Scientist: The target is a P-II family nitrogen regulator: MKKLEAILRTEKMPVVKEKLRQMGIGGMTISNVSGWSKQRELHLQWRGQPVAYDLLPRIKFEIAVPDSMTDSVIQAIIEAARTGEHGDGIIFISNIEQSVNIATLDKGDKSFT

The starting nanobody, numbered sequentially like the target, is: EVQLVESGGGVVQPGRSLRLSCAASGFTFRKYFMHWVRQAPGKGLEWIGNISDEGDTVYNPSLKSLVTISRDDSTNTLYLQMNSLRAEDTAIYYCARYEFFVNFQEYWGKGTLVTVSS

Predicted starting complex, target first:
Amino acid sequence: MKKLEAILRTEKMPVVKEKLRQMGIGGMTISNVSGWSKQRELHLQWRGQPVAYDLLPRIKFEIAVPDSMTDSVIQAIIEAARTGEHGDGIIFISNIEQSVNIATLDKGDKSFT
Amino acid sequence: EVQLVESGGGVVQPGRSLRLSCAASGFTFRKYFMHWVRQAPGKGLEWIGNISDEGDTVYNPSLKSLVTISRDDSTNTLYLQMNSLRAEDTAIYYCARYEFFVNFQEYWGKGTLVTVSS
Repeated sequence: MKKLEAILRTEKMPVVKEKLRQMGIGGMTISNVSGWSKQRELHLQWRGQPVAYDLLPRIKFEIAVPDSMTDSVIQAIIEAARTGEHGDGIIFISNIEQSVNIATLDKGDKSFT
Repeated sequence: EVQLVESGGGVVQPGRSLRLSCAASGFTFRKYFMHWVRQAPGKGLEWIGNISDEGDTVYNPSLKSLVTISRDDSTNTLYLQMNSLRAEDTAIYYCARYEFFVNFQEYWGKGTLVTVSS
């Protein structure tokens, strides 16, 4: 099982959310975040002097996916969010060793019949 | 206990069609998204697509024109129709039920082998 953390342009939230819902992703955490990078600083002027505005609004998706779906979900997020311009975002991919449902105390496991 | 049993695999000639079935038991089938996944020899798992509880389908774009997923909630059966089969479609085909986010459970069948050869 993989965790995907996708940090994307804010305006892409509705299209990415709907695509993930159609793929059967049953739950996601969506956060408003601020991003910094030296290449994406806004450069403004105040009284003729440059001023850098160094935080940009972004949207973060956090989802867990089966290993079998990971590549397909990554491609779906890219297709939905990509413009081809700098600042499209990044997807972090990590392993989930275990999950625990707080209400039921069930642990996330694979089951084969 | 959740059980998923695939059937309908076998040897088939290139260009032919094949329909796979997945018999589901031990849960309320009509309430769940159901998935098809395949694994070709020496390859990783490839997600084929899913069907929602309302009958809406999403497919892997690389397979979209070649496959159709359907369900019959009265018989608790999931189907995969494959058309114009090619040698690269040789794989073990699995049906799966996933739980996401709240209850991360993966339920898989044992798979059914499809061999496409002349």

Colleague: Every structure and outcome here is computed, and none comes from measurement.

Scientist: What comes of changing the binder's valine 102 to threonine and asparagine 103 to glutamine?

Colleague: Predicted affinity is about the same, so the starting design stays. Position 102 keeps its backbone hydrogen bond to target Asn101, while the longer amide at 103 trades a bond to that residue for contact with target Asp106.

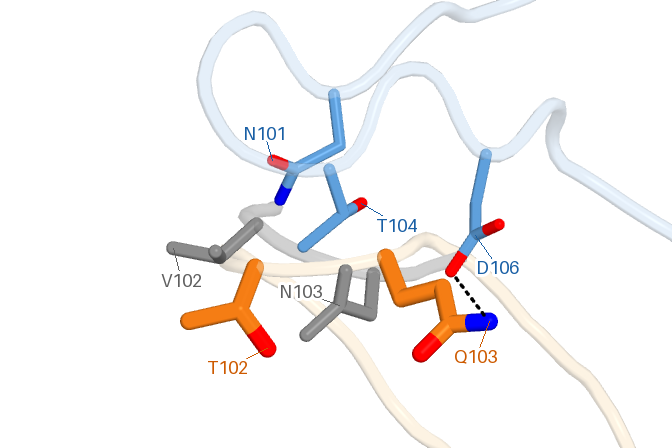
Valine 102 to threonine and asparagine 103 to glutamine, with old side chains gray, new ones orange, and target Asn101, Thr104 and Asp106 blue. These views use one predicted model apiece and draw its polar contacts as dashes; the text follows the consensus of the predictions, so the two can differ.

Scientist: And glutamate 106 to methionine?

Colleague: Predicted affinity is lower. The glutamate pairs its backbone with target Asp109 and Ser111 and lies against target Lys110, whose charge may favor an acid. The variant cannot be placed reliably, so methionine's contacts are unknown.

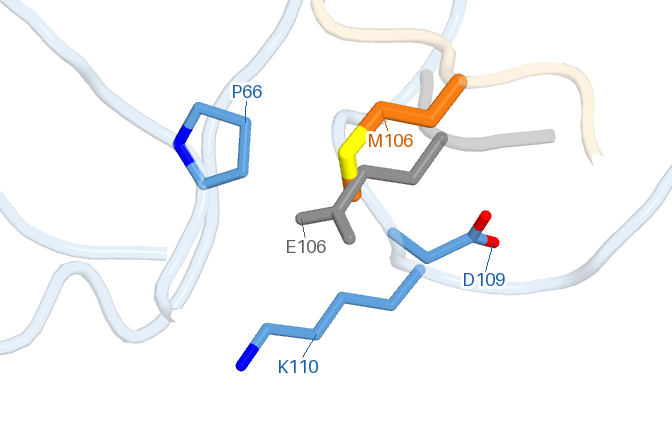
Glutamate 106 to methionine, near target Pro66, Asp109 and Lys110.

Scientist: What about tyrosine 98 to phenylalanine with glutamine 105 to arginine?

Colleague: Predicted affinity is higher, making this the best design so far. Phe98 gives up the hydroxyl's bond to target Ser68 but still covers nonpolar Pro66 and Met69. Position 105 moves its hydrogen bond from the target's Lys107 backbone to Ser111. Either replacement could be responsible.

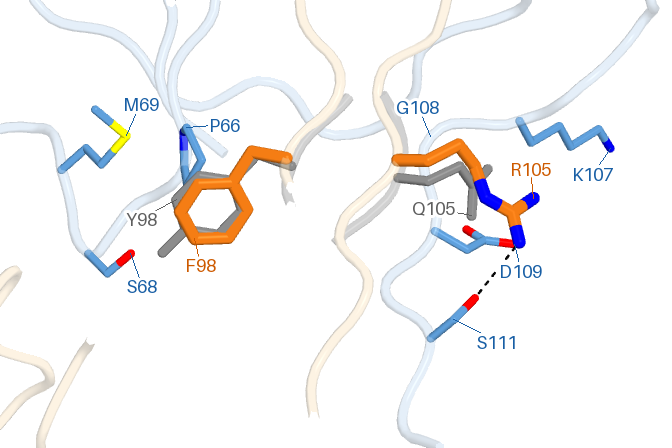
Tyrosine 98 to phenylalanine and glutamine 105 to arginine, with target Pro66, Ser68, Met69 and Ser111.

Scientist: Phenylalanine 33 to threonine, phenylalanine 104 to tyrosine and tyrosine 107 to glycine?

Colleague: They give far lower predicted affinity and no dependable pose. Beforehand, Phe33 meets target Met23 and Gly24, Phe104 meets target Met1, Ala64 and Ser99, and Tyr107 meets target Ser111. Removing two rings and making another more polar plausibly weakens that packing.

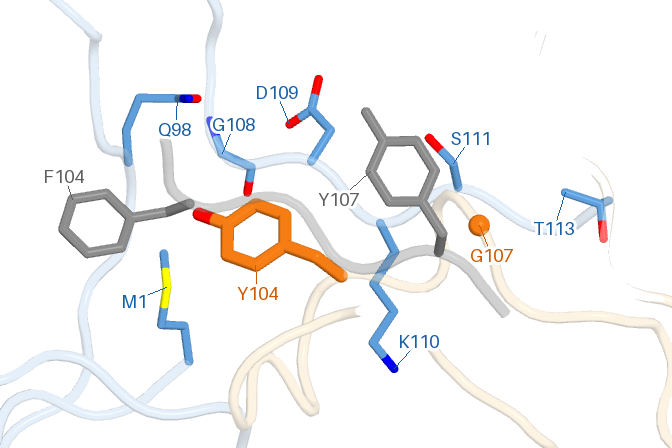
Phenylalanine 104 to tyrosine and tyrosine 107 to glycine, overlaid on the earlier pose near target Met1 and Ser111.

Scientist: How does phenylalanine 104 to lysine fare alone?

Colleague: It has lower predicted affinity. Lysine reaches the same target residues, Met1, Ala64 and Ser99, but a flexible, charged chain probably suits this largely nonpolar patch less than a ring does.

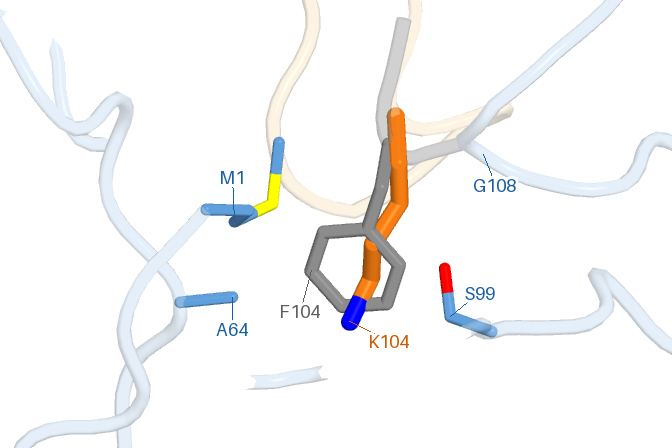
Phenylalanine 104 to lysine, beside target Met1, Ala64 and Ser99.

Scientist: Suppose we combine phenylalanine 33 to leucine, asparagine 50 to histidine and phenylalanine 100 to valine.

Colleague: Predicted affinity is far lower, and the pose is uncertain. The replacements may disturb both the hold on target Met23, which Phe33 touches and Asn50 hydrogen-bonds, and Phe100's packing around target Ile25 and Pro66.

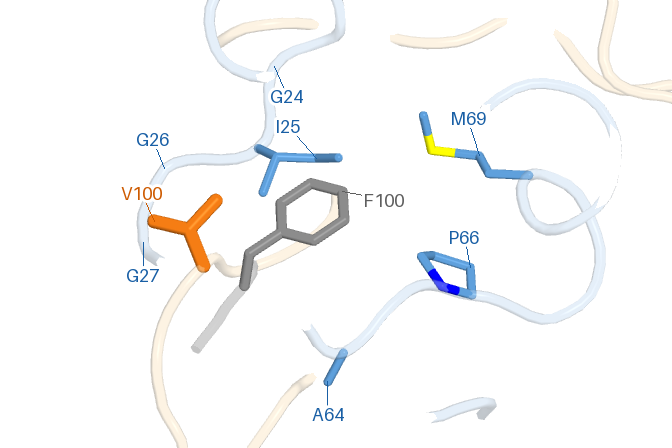
Phenylalanine 100 to valine, overlaid on the earlier pose near target Ile25, Pro66 and Met69.

Scientist: And phenylalanine 33 to glutamate with arginine 105 to histidine?

Colleague: This pair is far lower in predicted affinity. An acid replaces the ring against target Met23, and shorter histidine may not reach target Ser111. Without a trustworthy pose, both explanations are tentative.

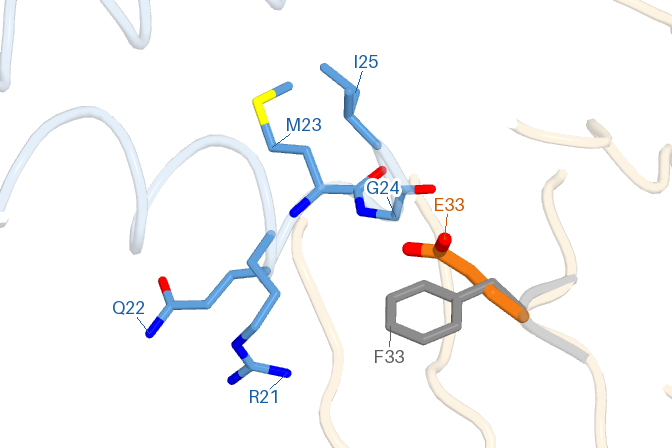
Phenylalanine 33 to glutamate, overlaid on the earlier pose near target Met23 and Gly24.

Scientist: What happens with phenylalanine 100 to alanine and arginine 105 to lysine?

Colleague: Predicted affinity hardly moves, and neither is kept. Alanine only grazes the target where the ring packs broadly, while Lys105 exchanges the bond to target Ser111 for a salt bridge with Asp106. The effects may cancel, or the ring may contribute little.

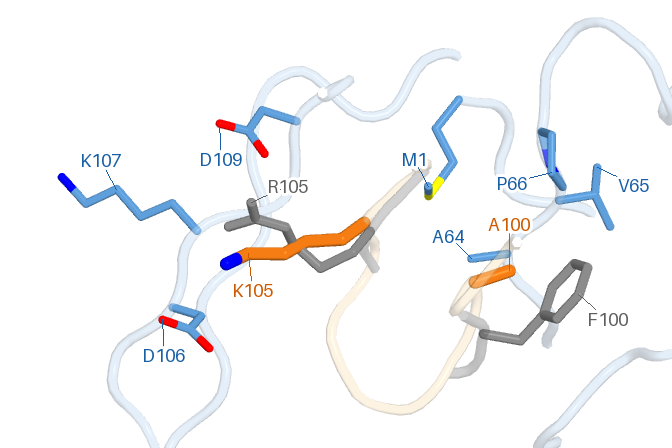
Phenylalanine 100 to alanine and arginine 105 to lysine, with target Ala64, Pro66 and Asp106.

Scientist: Histidine 35 to phenylalanine with glutamate 106 to arginine?

Colleague: Predicted affinity is far lower, with no reliable placement. His35 normally rests on target Met69, where phenylalanine might crowd, and arginine would bring a positive charge near target Lys110. Their separate costs are unknown.

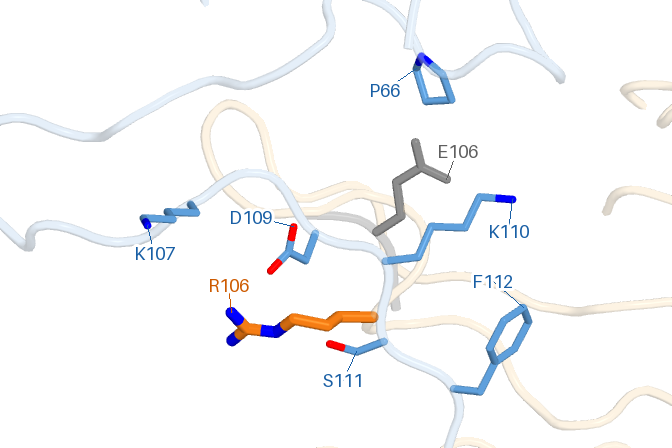
Glutamate 106 to arginine, overlaid on the earlier pose near target Asp109, Lys110 and Ser111.

Scientist: How about phenylalanine 100 to leucine, phenylalanine 101 to isoleucine and glutamate 106 to glycine?

Colleague: The variant has far lower predicted affinity and sits differently. Leu100 moves to target Phe112 and Thr113, Ile101 takes over target Gly24, Ile25 and Met69, and Gly106 makes no lasting contact. Flexible glycine may loosen the backbone pairing with target Ser111.

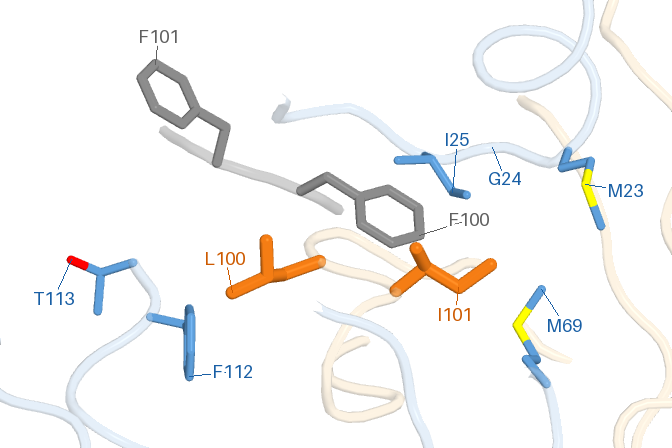
Phenylalanine 100 to leucine and phenylalanine 101 to isoleucine, with the old binder overlaid on the new pose near target Ile25, Met69 and Phe112.

Scientist: And phenylalanine 100 to leucine by itself?

Colleague: Predicted affinity is higher, and leucine is carried forward. It keeps target Ile25 and Pro66, leaves Gly24, Val65 and Met69, and adds Met1. Binder Asn103 and Arg105 gain contact with target Asp106, suggesting that the CDR3 loop settles better. The previous loss therefore seems to involve the accompanying replacements.

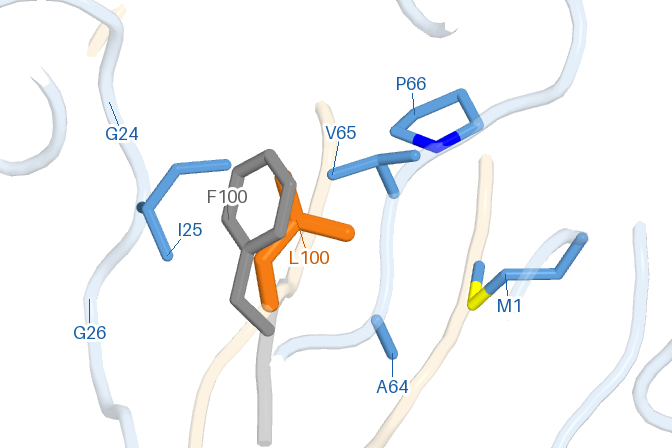
Phenylalanine 100 to leucine, among target Met1, Ile25 and Pro66.

Scientist: What do aspartate 53 to glutamate and valine 102 to phenylalanine do?

Colleague: They leave predicted affinity about level and are not adopted. Neither acid at 53 steadily engages the target. Position 102 goes from brushing target Asn101 to bonding it through the binder's backbone.

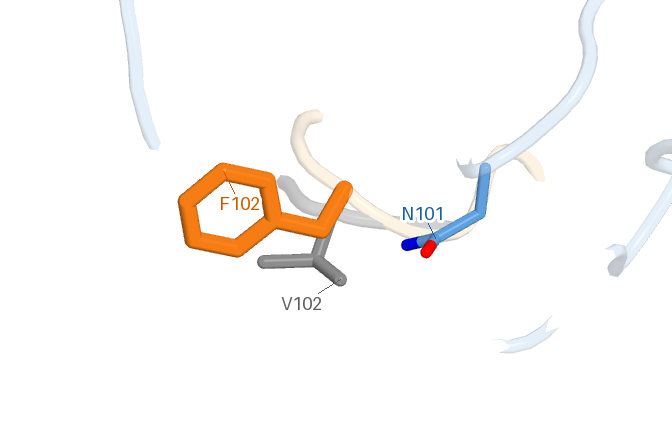
Valine 102 to phenylalanine, beside target Asn101.

Scientist: What if valine 102 to phenylalanine comes alone?

Colleague: Predicted affinity is again essentially unchanged, so valine stays. The same bond to target Asn101 forms. A backbone contact could explain why different side chains are tolerated here.

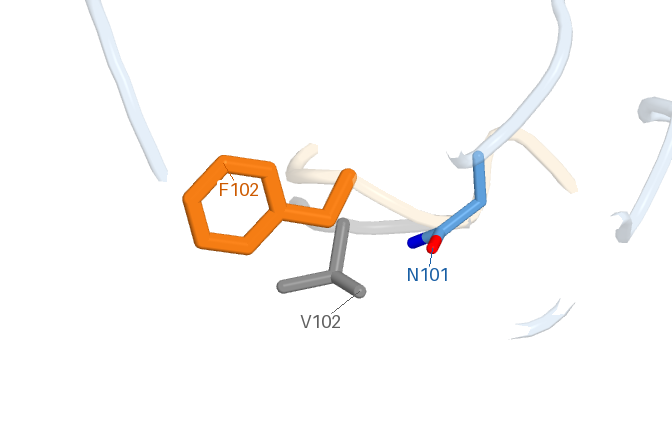
Valine 102 to phenylalanine as a single replacement, with target Asn101.

Scientist: Arginine 30 to serine, glutamate 54 to aspartate and phenylalanine 101 to aspartate?

Colleague: Together they give higher predicted affinity and become the best design so far. Positions 30 and 54 have no stable target contact before or after. Asp101 keeps the ring's contact with target Gly26 but not Gly27, and binder Asn50 gains packing against target Met23. These small shifts do not clearly explain the gain.

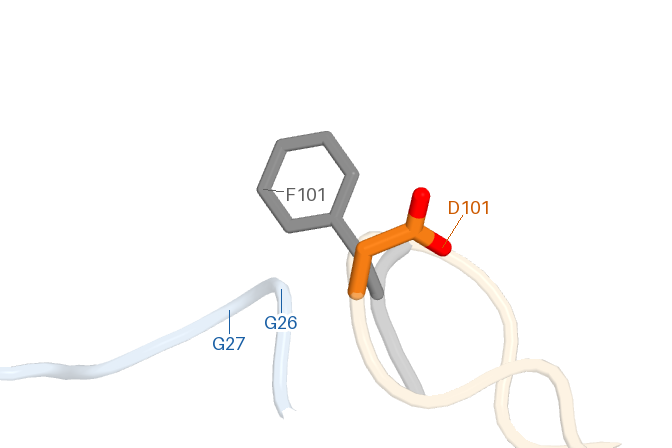
Phenylalanine 101 to aspartate, next to target Gly26 and Gly27.

Scientist: Then phenylalanine 98 to methionine, leucine 100 to threonine and phenylalanine 104 to tyrosine?

Colleague: Predicted affinity comes out lower. Met98 retains target Pro66 and Met69, and Tyr104 adds target Val65 and Pro66. Thr100 bonds to the target backbone at Gly24 and Gly26 but loses Ile25. Burying new hydroxyls may cost more than these contacts return.

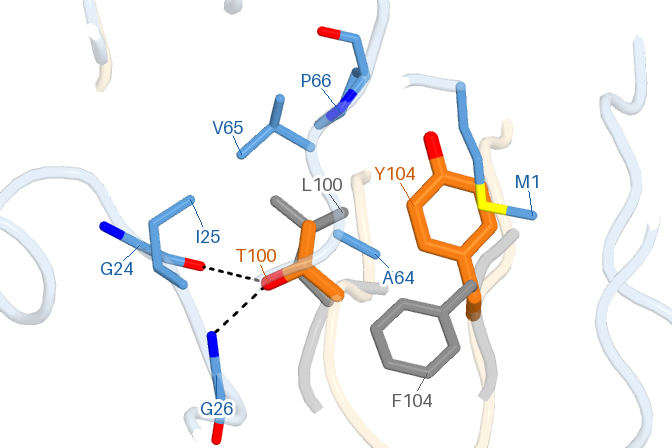
Leucine 100 to threonine and phenylalanine 104 to tyrosine, with target Met1, Gly24, Gly26 and Pro66.

Scientist: What does asparagine 50 to serine do?

Colleague: It lowers predicted affinity. Asparagine hydrogen-bonds to the target backbone at Gln22 and Met23. Serine only skims target Met23 and Met69, and is probably too short to make those bonds.

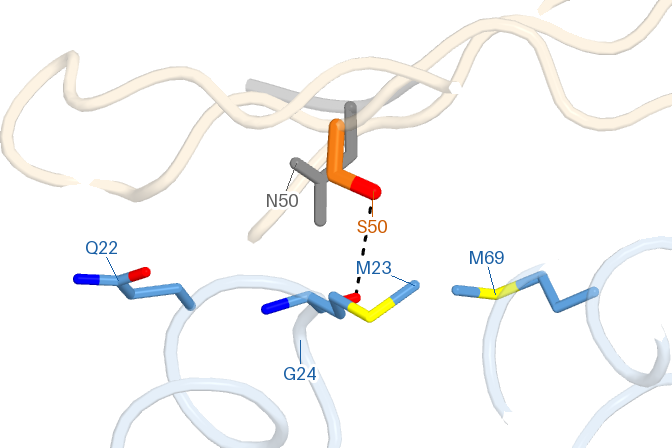
Asparagine 50 to serine, near target Gln22, Met23 and Met69.

Scientist: And phenylalanine 98 to tyrosine, leucine 100 to valine and arginine 105 to lysine?

Colleague: Predicted affinity is far lower. Tyr98 regains its bond to target Ser68, and Lys105 preserves the salt bridge that arginine now makes with target Asp106. Val100, however, loses leucine's contact with target Ile25 and its backbone bonds to Gly26 and Gly27, which may contribute.

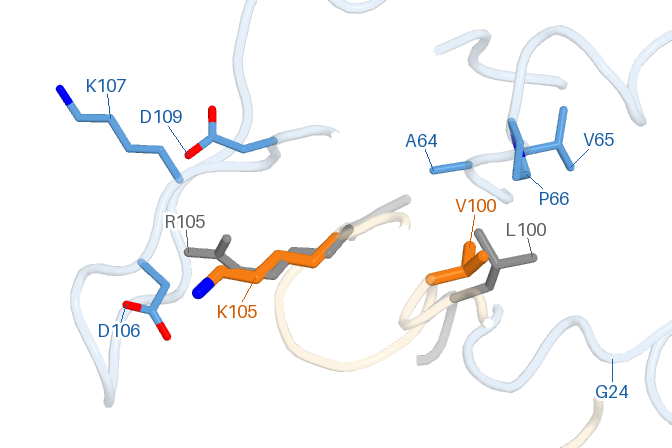
Leucine 100 to valine and arginine 105 to lysine, with target Ala64, Pro66 and Asp106.

Scientist: How does leucine 100 to valine do on its own?

Colleague: Here predicted affinity is lower. Valine touches target Ile25 and Pro66, but the backbone bonds are missing, perhaps because its shorter, branched side chain shifts the loop. The milder loss suggests that the replacement at 98, at 105 or both adds to the previous one.

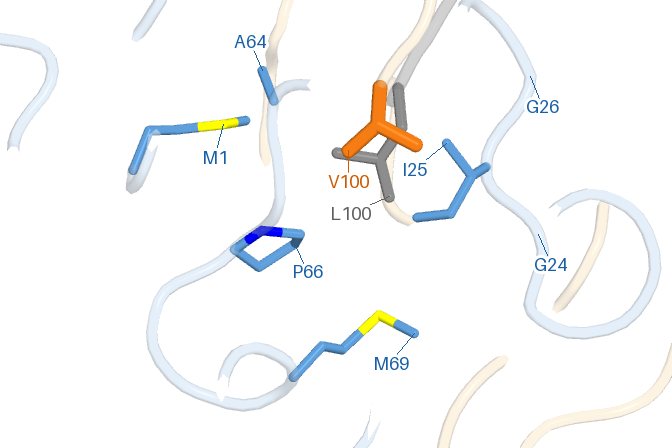
Leucine 100 to valine, near target Ile25, Gly26 and Pro66.

Scientist: What about phenylalanine 104 to glutamine?

Colleague: That makes predicted affinity far lower. Glutamine scarcely reaches target Met1 and Ala64, where the ring sits. Binder Glu106 also loses its backbone bond with target Asp109, and binder Trp108 leaves target Ser68, so the ring may brace its neighbors.

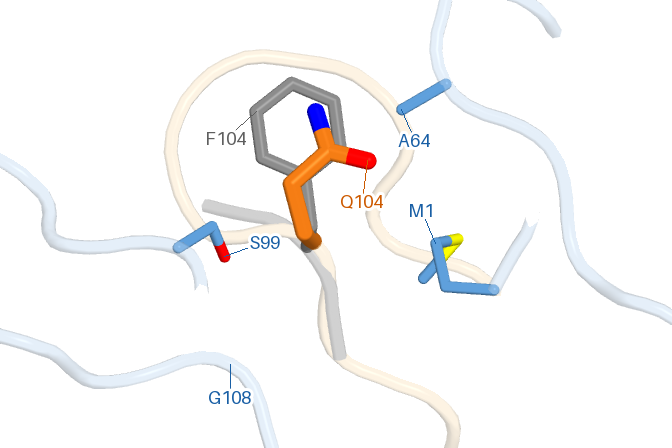
Phenylalanine 104 to glutamine, beside target Met1, Ala64 and Ser99.

Scientist: Which design is best overall?

Colleague: The one combining arginine 30 to serine, glutamate 54 to aspartate, tyrosine 98 to phenylalanine, phenylalanine 100 to leucine, phenylalanine 101 to aspartate and glutamine 105 to arginine. Its predicted affinity is far higher than the starting design's, and its interface is modelled with confidence.

Its sequence is: EVQLVESGGGVVQPGRSLRLSCAASGFTFSKYFMHWVRQAPGKGLEWIGNISDDGDTVYNPSLKSLVTISRDDSTNTLYLQMNSLRAEDTAIYYCARFELDVNFREYWGKGTLVTVSS

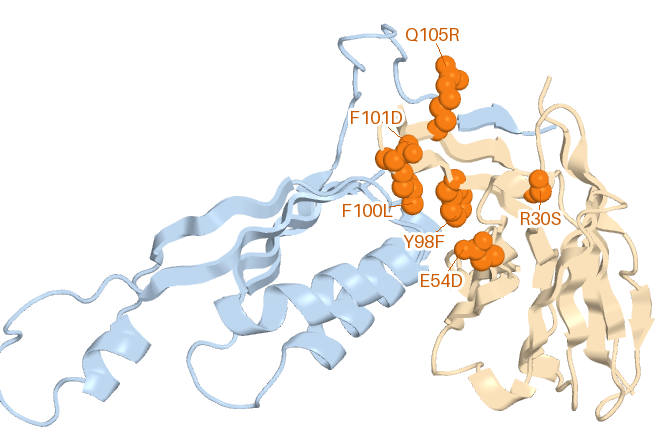
The final complex, with the target pale blue, the binder pale orange and side chains that differ from the start as orange spheres.

Scientist: So what does this target want from a binder?

Colleague: The predictions favor nonpolar CDR3 side chains over the target's Met1, Ile25, Ala64, Pro66 and Met69. Single replacements support leucine at 100 and phenylalanine at 104. Phenylalanine at 98 is favored together with arginine at 105, which ends up paired with target Asp106.

They also favor binder Asn50, which reaches the target backbone, and binder Glu106, beside target Lys110. Binder Phe33 and the framework's Trp47 and Trp108 add packing, though none is tested alone. Position 102 is tolerant, and 101 needs no ring.

The replacements to avoid, by these predictions, are lysine or glutamine at 104, valine at 100, serine at 50 and, among those tried, anything that removes the glutamate at 106.